Editing a minibinder against an isochorismatase-like domain

The surface this binder covered, on an isochorismatase-like domain-containing protein, was a patch of leucine, phenylalanine and proline side chains bordered by lysines and glutamates. It spanned one face of a helix and the neighbouring strands and loops. The binder was a 68-residue design with three helices.

Target sequence: MDKQSFKSKSALLVIDMQNALFKGNVNPHNAQLILSNINRLIEHQRLNEMPIIFIRHVGERGTPLDPECLNTQLIDDLQFDPIKDLVIEKKYPSCFKNTFLKELLDKLFVDEVLITGMKTEYCIDTTVRIASEYGYKVVLASDAHTTFDSAILNAGEMISYHNQILNNVFAKVQTSEEYITLI

Starting binder: NDEEDLEVVLIVMKYFARTLKNGPPDNKEELERIFDASKKFMEEFKDNEDVRKLYEEIKKLFEELKKQ

This is the structural model for those sequences.
Amino acid sequence: MDKQSFKSKSALLVIDMQNALFKGNVNPHNAQLILSNINRLIEHQRLNEMPIIFIRHVGERGTPLDPECLNTQLIDDLQFDPIKDLVIEKKYPSCFKNTFLKELLDKLFVDEVLITGMKTEYCIDTTVRIASEYGYKVVLASDAHTTFDSAILNAGEMISYHNQILNNVFAKVQTSEEYITLI
Amino acid sequence: NDEEDLEVVLIVMKYFARTLKNGPPDNKEELERIFDASKKFMEEFKDNEDVRKLYEEIKKLFEELKKQ
Repeated sequence: MDKQSFKSKSALLVIDMQNALFKGNVNPHNAQLILSNINRLIEHQRLNEMPIIFIRHVGERGTPLDPECLNTQLIDDLQFDPIKDLVIEKKYPSCFKNTFLKELLDKLFVDEVLITGMKTEYCIDTTVRIASEYGYKVVLASDAHTTFDSAILNAGEMISYHNQILNNVFAKVQTSEEYITLI
Repeated sequence: NDEEDLEVVLIVMKYFARTLKNGPPDNKEELERIFDASKKFMEEFKDNEDVRKLYEEIKKLFEELKKQ
């Protein structure tokens, strides 16, 4: 009955933070701040012994999205630990589609998913909505996801818009600092 | 499939062992939940050497924590 005696198990998803998105002529919006916030959340998870799962978007071997290609590797600036941290590869915007993510989260007793990464209007938005549909508590770190300018909206507008429409419907939208200090 | 299930089980058991060693849960119910899940994994994959090693580590840590 009273679940206050159990520590909530939160898994951090670090989505698509890969070289192809960071090594072009145009950087993601607020790239340095977003990276800093993601790394602070990674450190928070480590201090609390909570799961950290990196998601790589990849394609078939021999294509430009080959899993072995430099472009599909995680960026060096992430505080990734190849021994301790989990990596899941995906081929669709949803981190759940055709992956073992749901099985993994359930076997780890995860009831909350903390979402960060790229891109705001694609893999972030899709994964938030699907995690909510699966019944997880979803936290979207409002200052730990980003994207590029589009033809219609600039990146800042897209980030703000998605934070607004997802909040209190599919996720609790908080800053990284709010998440760290409330737990 | 069995290969994917084993991969996930090994990942989970490594996290359980690390959790019990470095930051064990405060309450006995969560501690028992971890151990019970590990027993089920061991029964399912009993022929796998890595599962057996992880189970023995988890069992040892669980027994030490119960004595507190």

Every structure and binding verdict here came from computation rather than experiment. Each round edited the best binder so far, the incumbent, and edits were carried forward only when the variant replaced it.

Round 1 was V12L, which was predicted to bind far worse than the starting design. Binder Val12, in the first helix, had rested against target Lys107 and Leu108, and with leucine there was no reliable placement of the binder. Both side chains are hydrophobic, so the likely problem was fitting a longer one into a snug site.

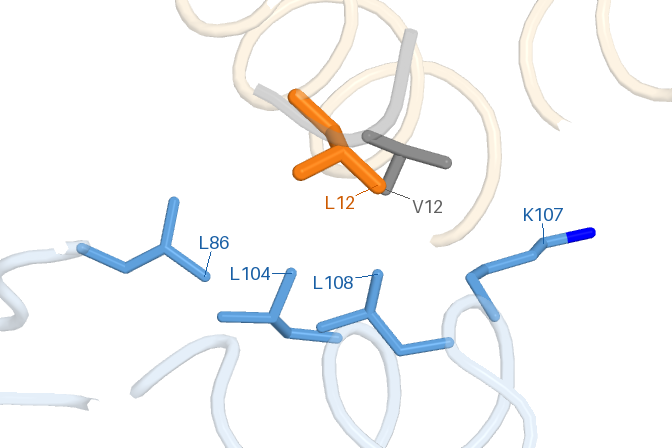
V12L with target Leu86, Leu104, Lys107 and Leu108, showing the old side chain in gray, the new one in orange and target residues in blue. Here and below, any dashes link polar atoms that lie close in one sampled model; a bond that most other predictions lack is treated as absent in the text.

Round 2 combined V8Y, R18W and N22Y, and the predicted verdict was strongly detrimental. Along the binder's first helix, Val8 had lain against target Phe100, Glu103 and Lys107, Arg18 had hydrogen-bonded to the backbone of target Lys84, and Asn22 had grazed target Glu49. The variant could not be placed with confidence, and any of the three bulky rings could have been responsible.

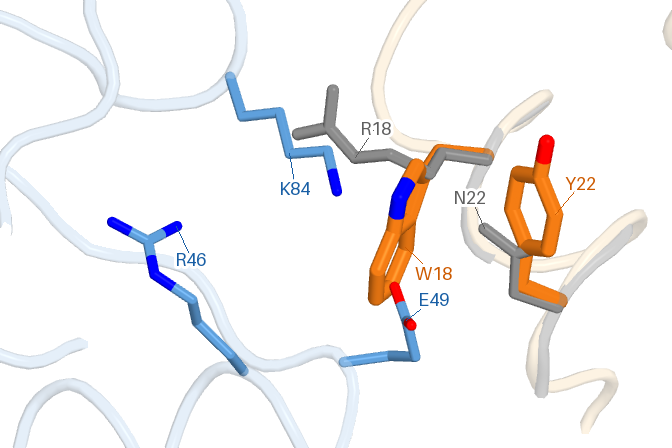
R18W and N22Y, laid onto the earlier design's pose, with target Arg46, Glu49 and Lys84.

Round 3 made D26R and F41Y, whose modelled effect was to strengthen binding. Asp26, in the binder's loop, had lacked a steady partner, whereas the longer arginine reached the backbone of target Leu47 and formed a hydrogen bond. In the second helix, Tyr41 only brushed target Lys107, where phenylalanine had packed. Binder Arg18 also let go of target Lys84, and binder Asn27 of target Phe6. The new hydrogen bond may have outweighed those losses, though this round could not separate the edits. Both entered the incumbent.

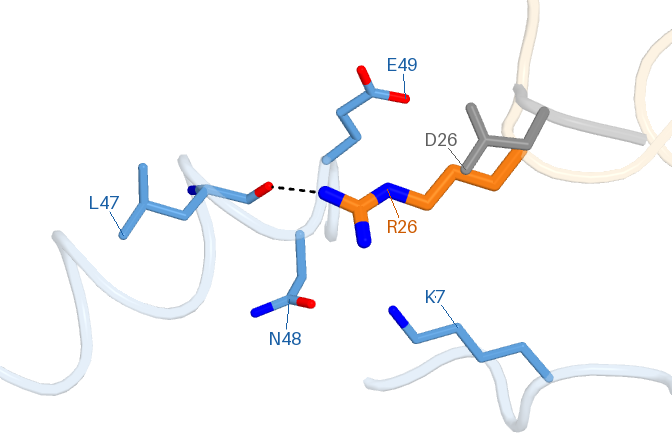
D26R, with the old binder laid onto the new pose, beside target Lys7, Leu47, Asn48 and Glu49.

Round 4 paired V8Y with E29M, and the variant was expected to bind far worse than the incumbent. No dependable pose emerged. Binder Glu29, in the second helix, had no lasting target contact by then, so suspicion fell on Tyr8, whose ring may not have fitted where valine met target Phe100, Glu103 and Lys107.

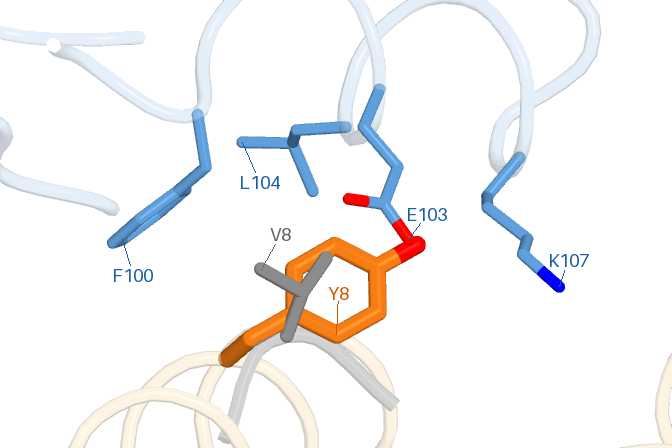
V8Y with target Phe100, Glu103, Leu104 and Lys107.

Round 5 tried Y15E and R33Y, and the computed verdict was heavily detrimental. Binder Tyr15, in the first helix, had covered target Pro51, Leu86 and Leu108, while Arg33, in the second, had leaned on target Phe109. The variant's position was uncertain. Burying a carboxylate against hydrophobic residues is costly, which made Glu15 a plausible cause, although Tyr33 may have contributed.

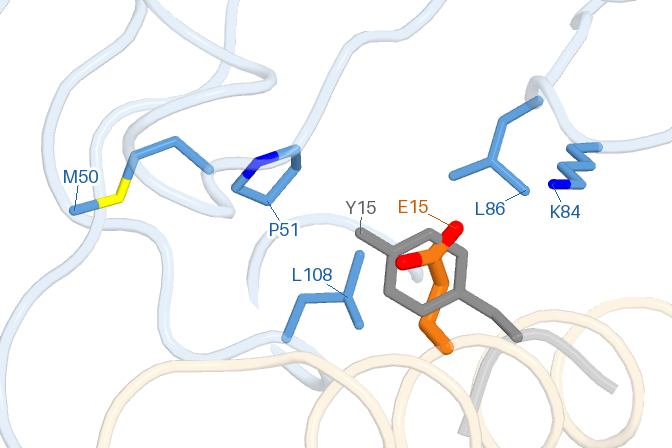
Y15E with target Met50, Pro51, Lys84, Leu86 and Leu108.

Round 6 was E64K, and its expected effect was to leave binding about as it was. Neither side chain at this position in the binder's third helix held a target contact, which probably explained why reversing the charge mattered so little. The edit was not kept.

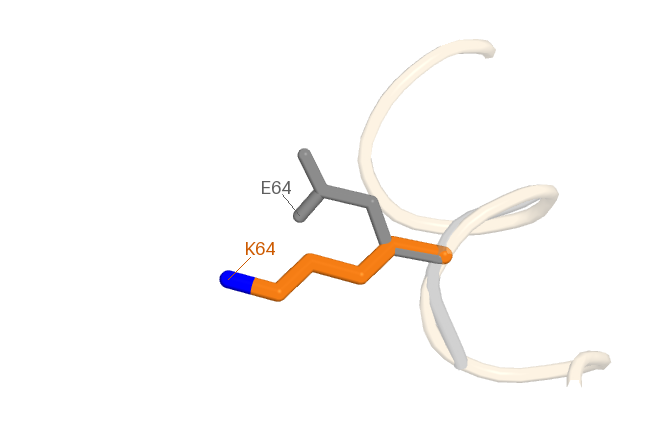
E64K, with no target residue close enough to be drawn.

Round 7 brought Y15H and N27D, and relative to the incumbent this variant was predicted to bind better. The smaller ring of binder His15 kept target Pro51 and Leu108 but gave up Leu86. In the loop, Asp27 lost asparagine's faint contact with target Lys7. Meanwhile binder Val8, Ile11 and Arg18 gained packing against target Leu104, Leu86 and Lys84, respectively. Perhaps the smaller ring let the first helix settle closer, but neither edit was tested alone. Both were carried forward.

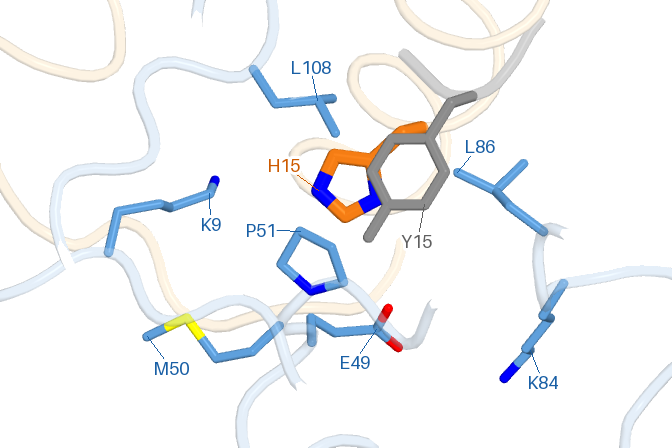
Y15H with target Lys9, Glu49, Met50, Pro51, Lys84, Leu86 and Leu108.

Round 8 tested D5L with V12S, a pair predicted to be severely detrimental. Binder Asp5, early in the first helix, had sat near the like charge of target Glu103, so removing it might have eased a repulsion. Serine, however, put a small polar group where binder Val12 had packed against target Lys107 and Leu108. No convincing pose remained, plausibly because that hydrophobic contact was lost.

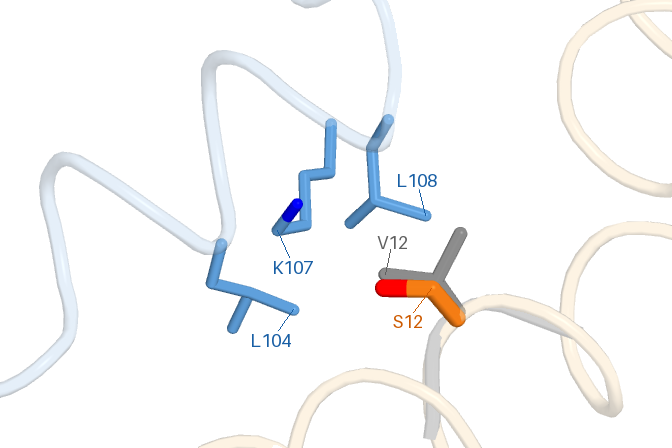
V12S, laid onto the earlier design's pose, with target Leu104, Lys107 and Leu108.

Round 9 made V8H and G23H, which weakened predicted binding greatly. Binder His8 retained target Phe100 but lost Glu103, Leu104 and Lys107, and binder Ile11 came away from Phe100. In the loop, His23 gained packing on target Asn48 and Glu49, where glycine had only skimmed Glu49. The losses along the helix apparently outweighed anything gained in the loop.

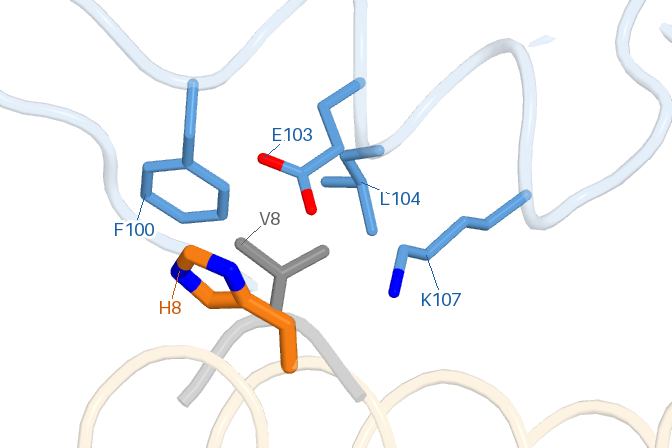
V8H with target Phe100, Glu103, Leu104 and Lys107.

Round 10 was P24K, which was expected to bind better than the incumbent. Binder Pro24 had made no steady contact, but lysine hydrogen-bonded to the backbone of target Leu47 and lay against Glu49. Its neighbours gained too: binder Asn22 hydrogen-bonded to target Glu49, and binder Arg26 packed against target Lys9 and formed a salt bridge with target Asp111. Lysine offered reach and a hydrogen-bond donor, and removing proline may also have freed the loop to adjust. This became the incumbent.

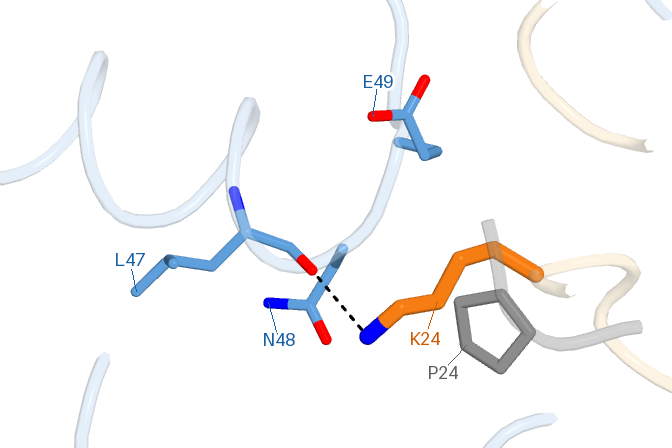
P24K with target Leu47, Asn48 and Glu49.

Round 11 combined V8Y, H15Q and R18K, and the modelled verdict was strongly detrimental. In the incumbent, binder His15 now hydrogen-bonded to target Lys9 while covering Pro51 and Leu108, and binder Arg18 again bonded to the backbone of target Lys84. Both were replaced along with the well-packed Val8, leaving no trustworthy pose. Tyr8 was again a suspect, but it had never been isolated.

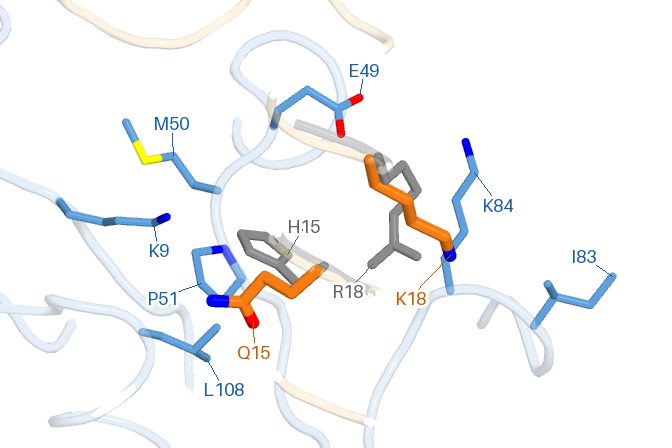
H15Q and R18K, laid onto the earlier design's pose, with target Lys9, Glu49, Met50, Pro51, Ile83, Lys84 and Leu108.

Round 12 made F16L and A37G, whose computed effect was to weaken binding sharply. Binder Phe16, in the first helix, had pressed against target Leu108 and Phe109, and Ala37, in the second, had just reached Phe109. The variant had no reliable pose. Leucine may have covered the patch less well than a ring, and glycine may have destabilized its helix.

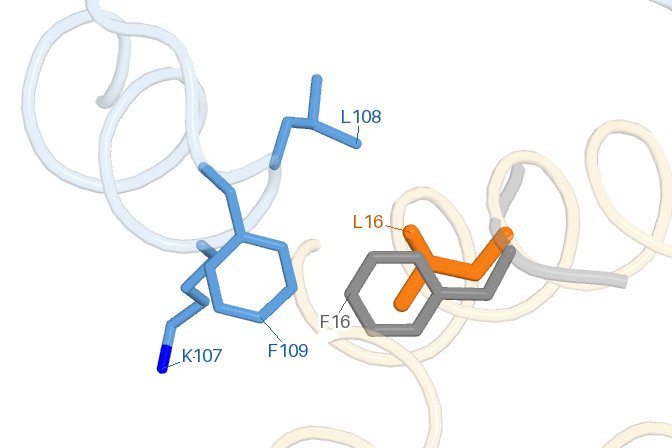
F16L with target Lys107, Leu108 and Phe109.

Round 13 paired D5L with K24R, and the result was predicted to bind worse than the incumbent. Binder Arg24 reproduced lysine's contacts with target Leu47 and Glu49. Leu5 removed the like-charge pairing with target Glu103 but only grazed target Lys107, and binder Val8 lost its packing on Glu103. That loss might have mattered, though the contacts did not clearly single out either edit.

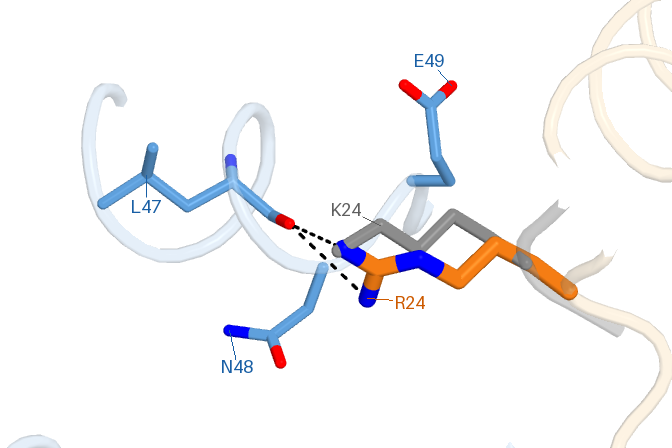
K24R with target Leu47, Asn48 and Glu49.

Round 14 tried Y41F and K66M, and the predicted verdict was detrimental. Restoring binder Phe41 restored packing against target Lys107, while position 66, in the third helix, had no steady contact either way. Elsewhere, binder Lys24 lost its hydrogen bond to target Leu47. The contacts at the edited positions did not explain the decline.

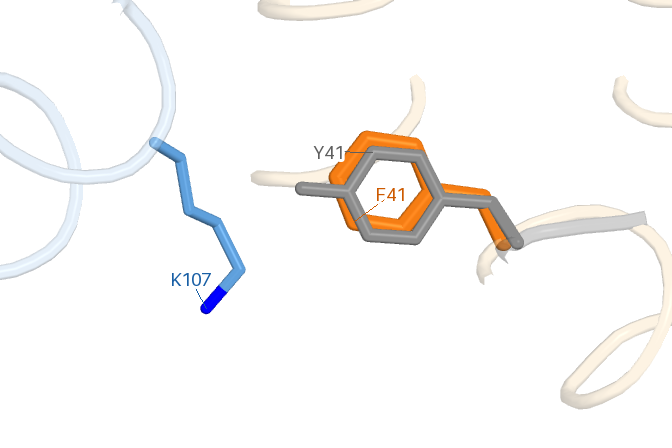
Y41F with target Lys107.

Round 15 was F16Q, and what it did to modelled binding was weaken it. Where binder Phe16 had packed against target Leu108 and Phe109, glutamine made only glancing contact with those residues and with target Lys9 and Lys107. This single edit suggested that a flexible polar amide could not replace the ring's broad hydrophobic face.

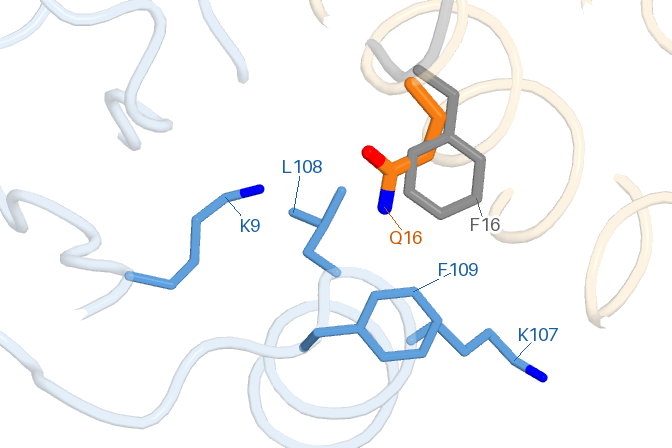
F16Q with target Lys9, Lys107, Leu108 and Phe109.

Round 16 joined F16V to N22H, and the variant was expected to bind far worse than the incumbent. The binder adopted a different pose. Its Val16 met target Pro82 instead of Leu108 and Phe109, and its His22 left target Glu49 to pack against Leu70 and Gln73, hydrogen-bonding to Gln73 and the Glu68 backbone. Losing the phenylalanine anchor may have allowed the move, though Asn22's hydrogen bond went at the same time.

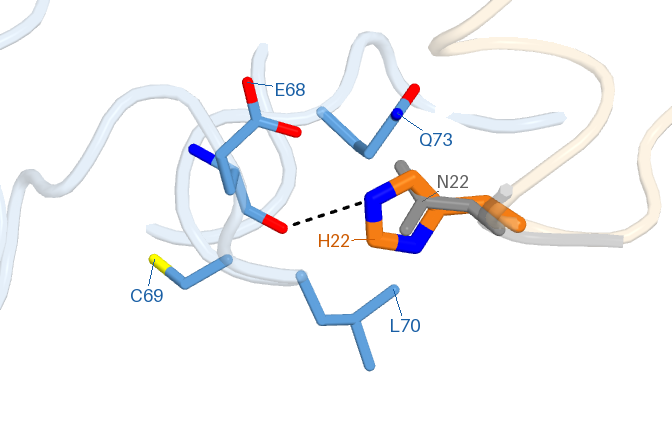
N22H, with the old binder laid onto the new pose, beside target Glu68, Cys69, Leu70 and Gln73.

Round 17 made N1S, E7K and V8I, and the computed verdict was beneficial. Binder positions 1, at the chain's start, and 7, in the first helix, had no steady target contact before or after. Ile8 packed against target Phe100, Glu103 and Lys107 but no longer Leu104, and binder Lys24 lost its bond to target Leu47. The contacts alone did not explain the gain. Isoleucine may have filled the site better while keeping valine's branching, or the charge reversal may have helped at a distance. All three edits were kept.

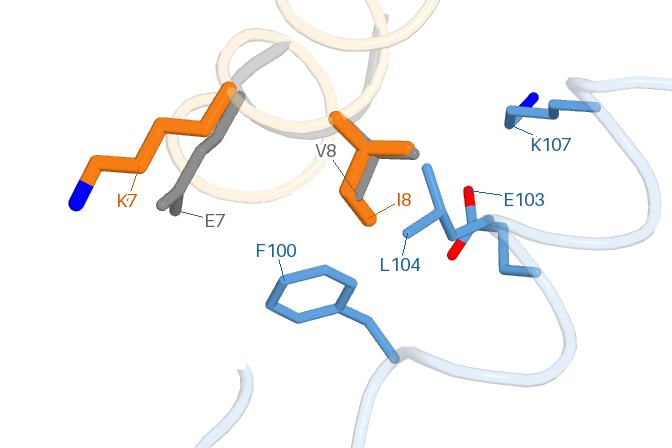
V8I and E7K with target Phe100, Glu103, Leu104 and Lys107.

That variant was the best overall, with a confidently modelled interface and far better predicted binding than the start. It carried N1S, E7K, V8I, Y15H, P24K, D26R, N27D and F41Y.

Final binder: SDEEDLKIVLIVMKHFARTLKNGKPRDKEELERIFDASKKYMEEFKDNEDVRKLYEEIKKLFEELKKQ

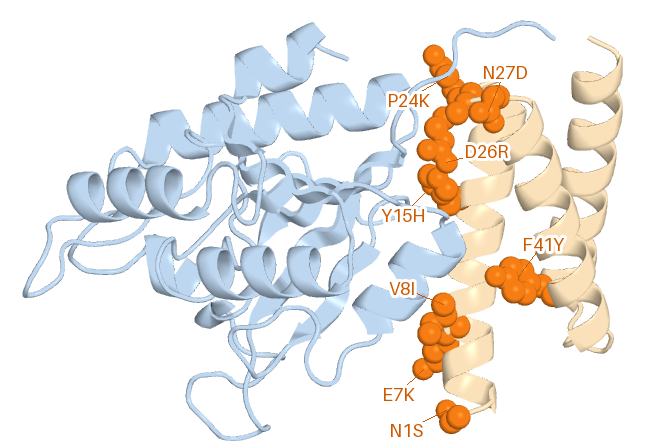
The whole final complex, with the target in pale blue, the binder in pale orange and side chains that differ from the start as orange spheres.

Against this target, the predictions favored a closely fitted, mostly hydrophobic face on the binder's first helix. That meant isoleucine or valine at position 8 against target Phe100, Glu103 and Lys107, Ile11 on target Leu86, valine at 12 against target Lys107 and Leu108, and phenylalanine at 16 on target Phe109. Histidine suited position 15, where it could cover target Pro51 and Leu108 while hydrogen-bonding to Lys9.

Around that face, the favored designs used polar side chains, most of them long. Binder Asn22 and Lys24 engaged target Glu49, binder Arg26 and Glu30 formed salt bridges with target Asp111 and Lys9, and binder Arg33 rested on target Phe109. The clearest things to avoid in the binder were leucine at 12 and glutamine at 16, each tested alone. From combined edits, the predictions also argued, less directly, against rings at 8, serine at 12, glutamate at 15, smaller aliphatic residues at 16 and leucine at 5.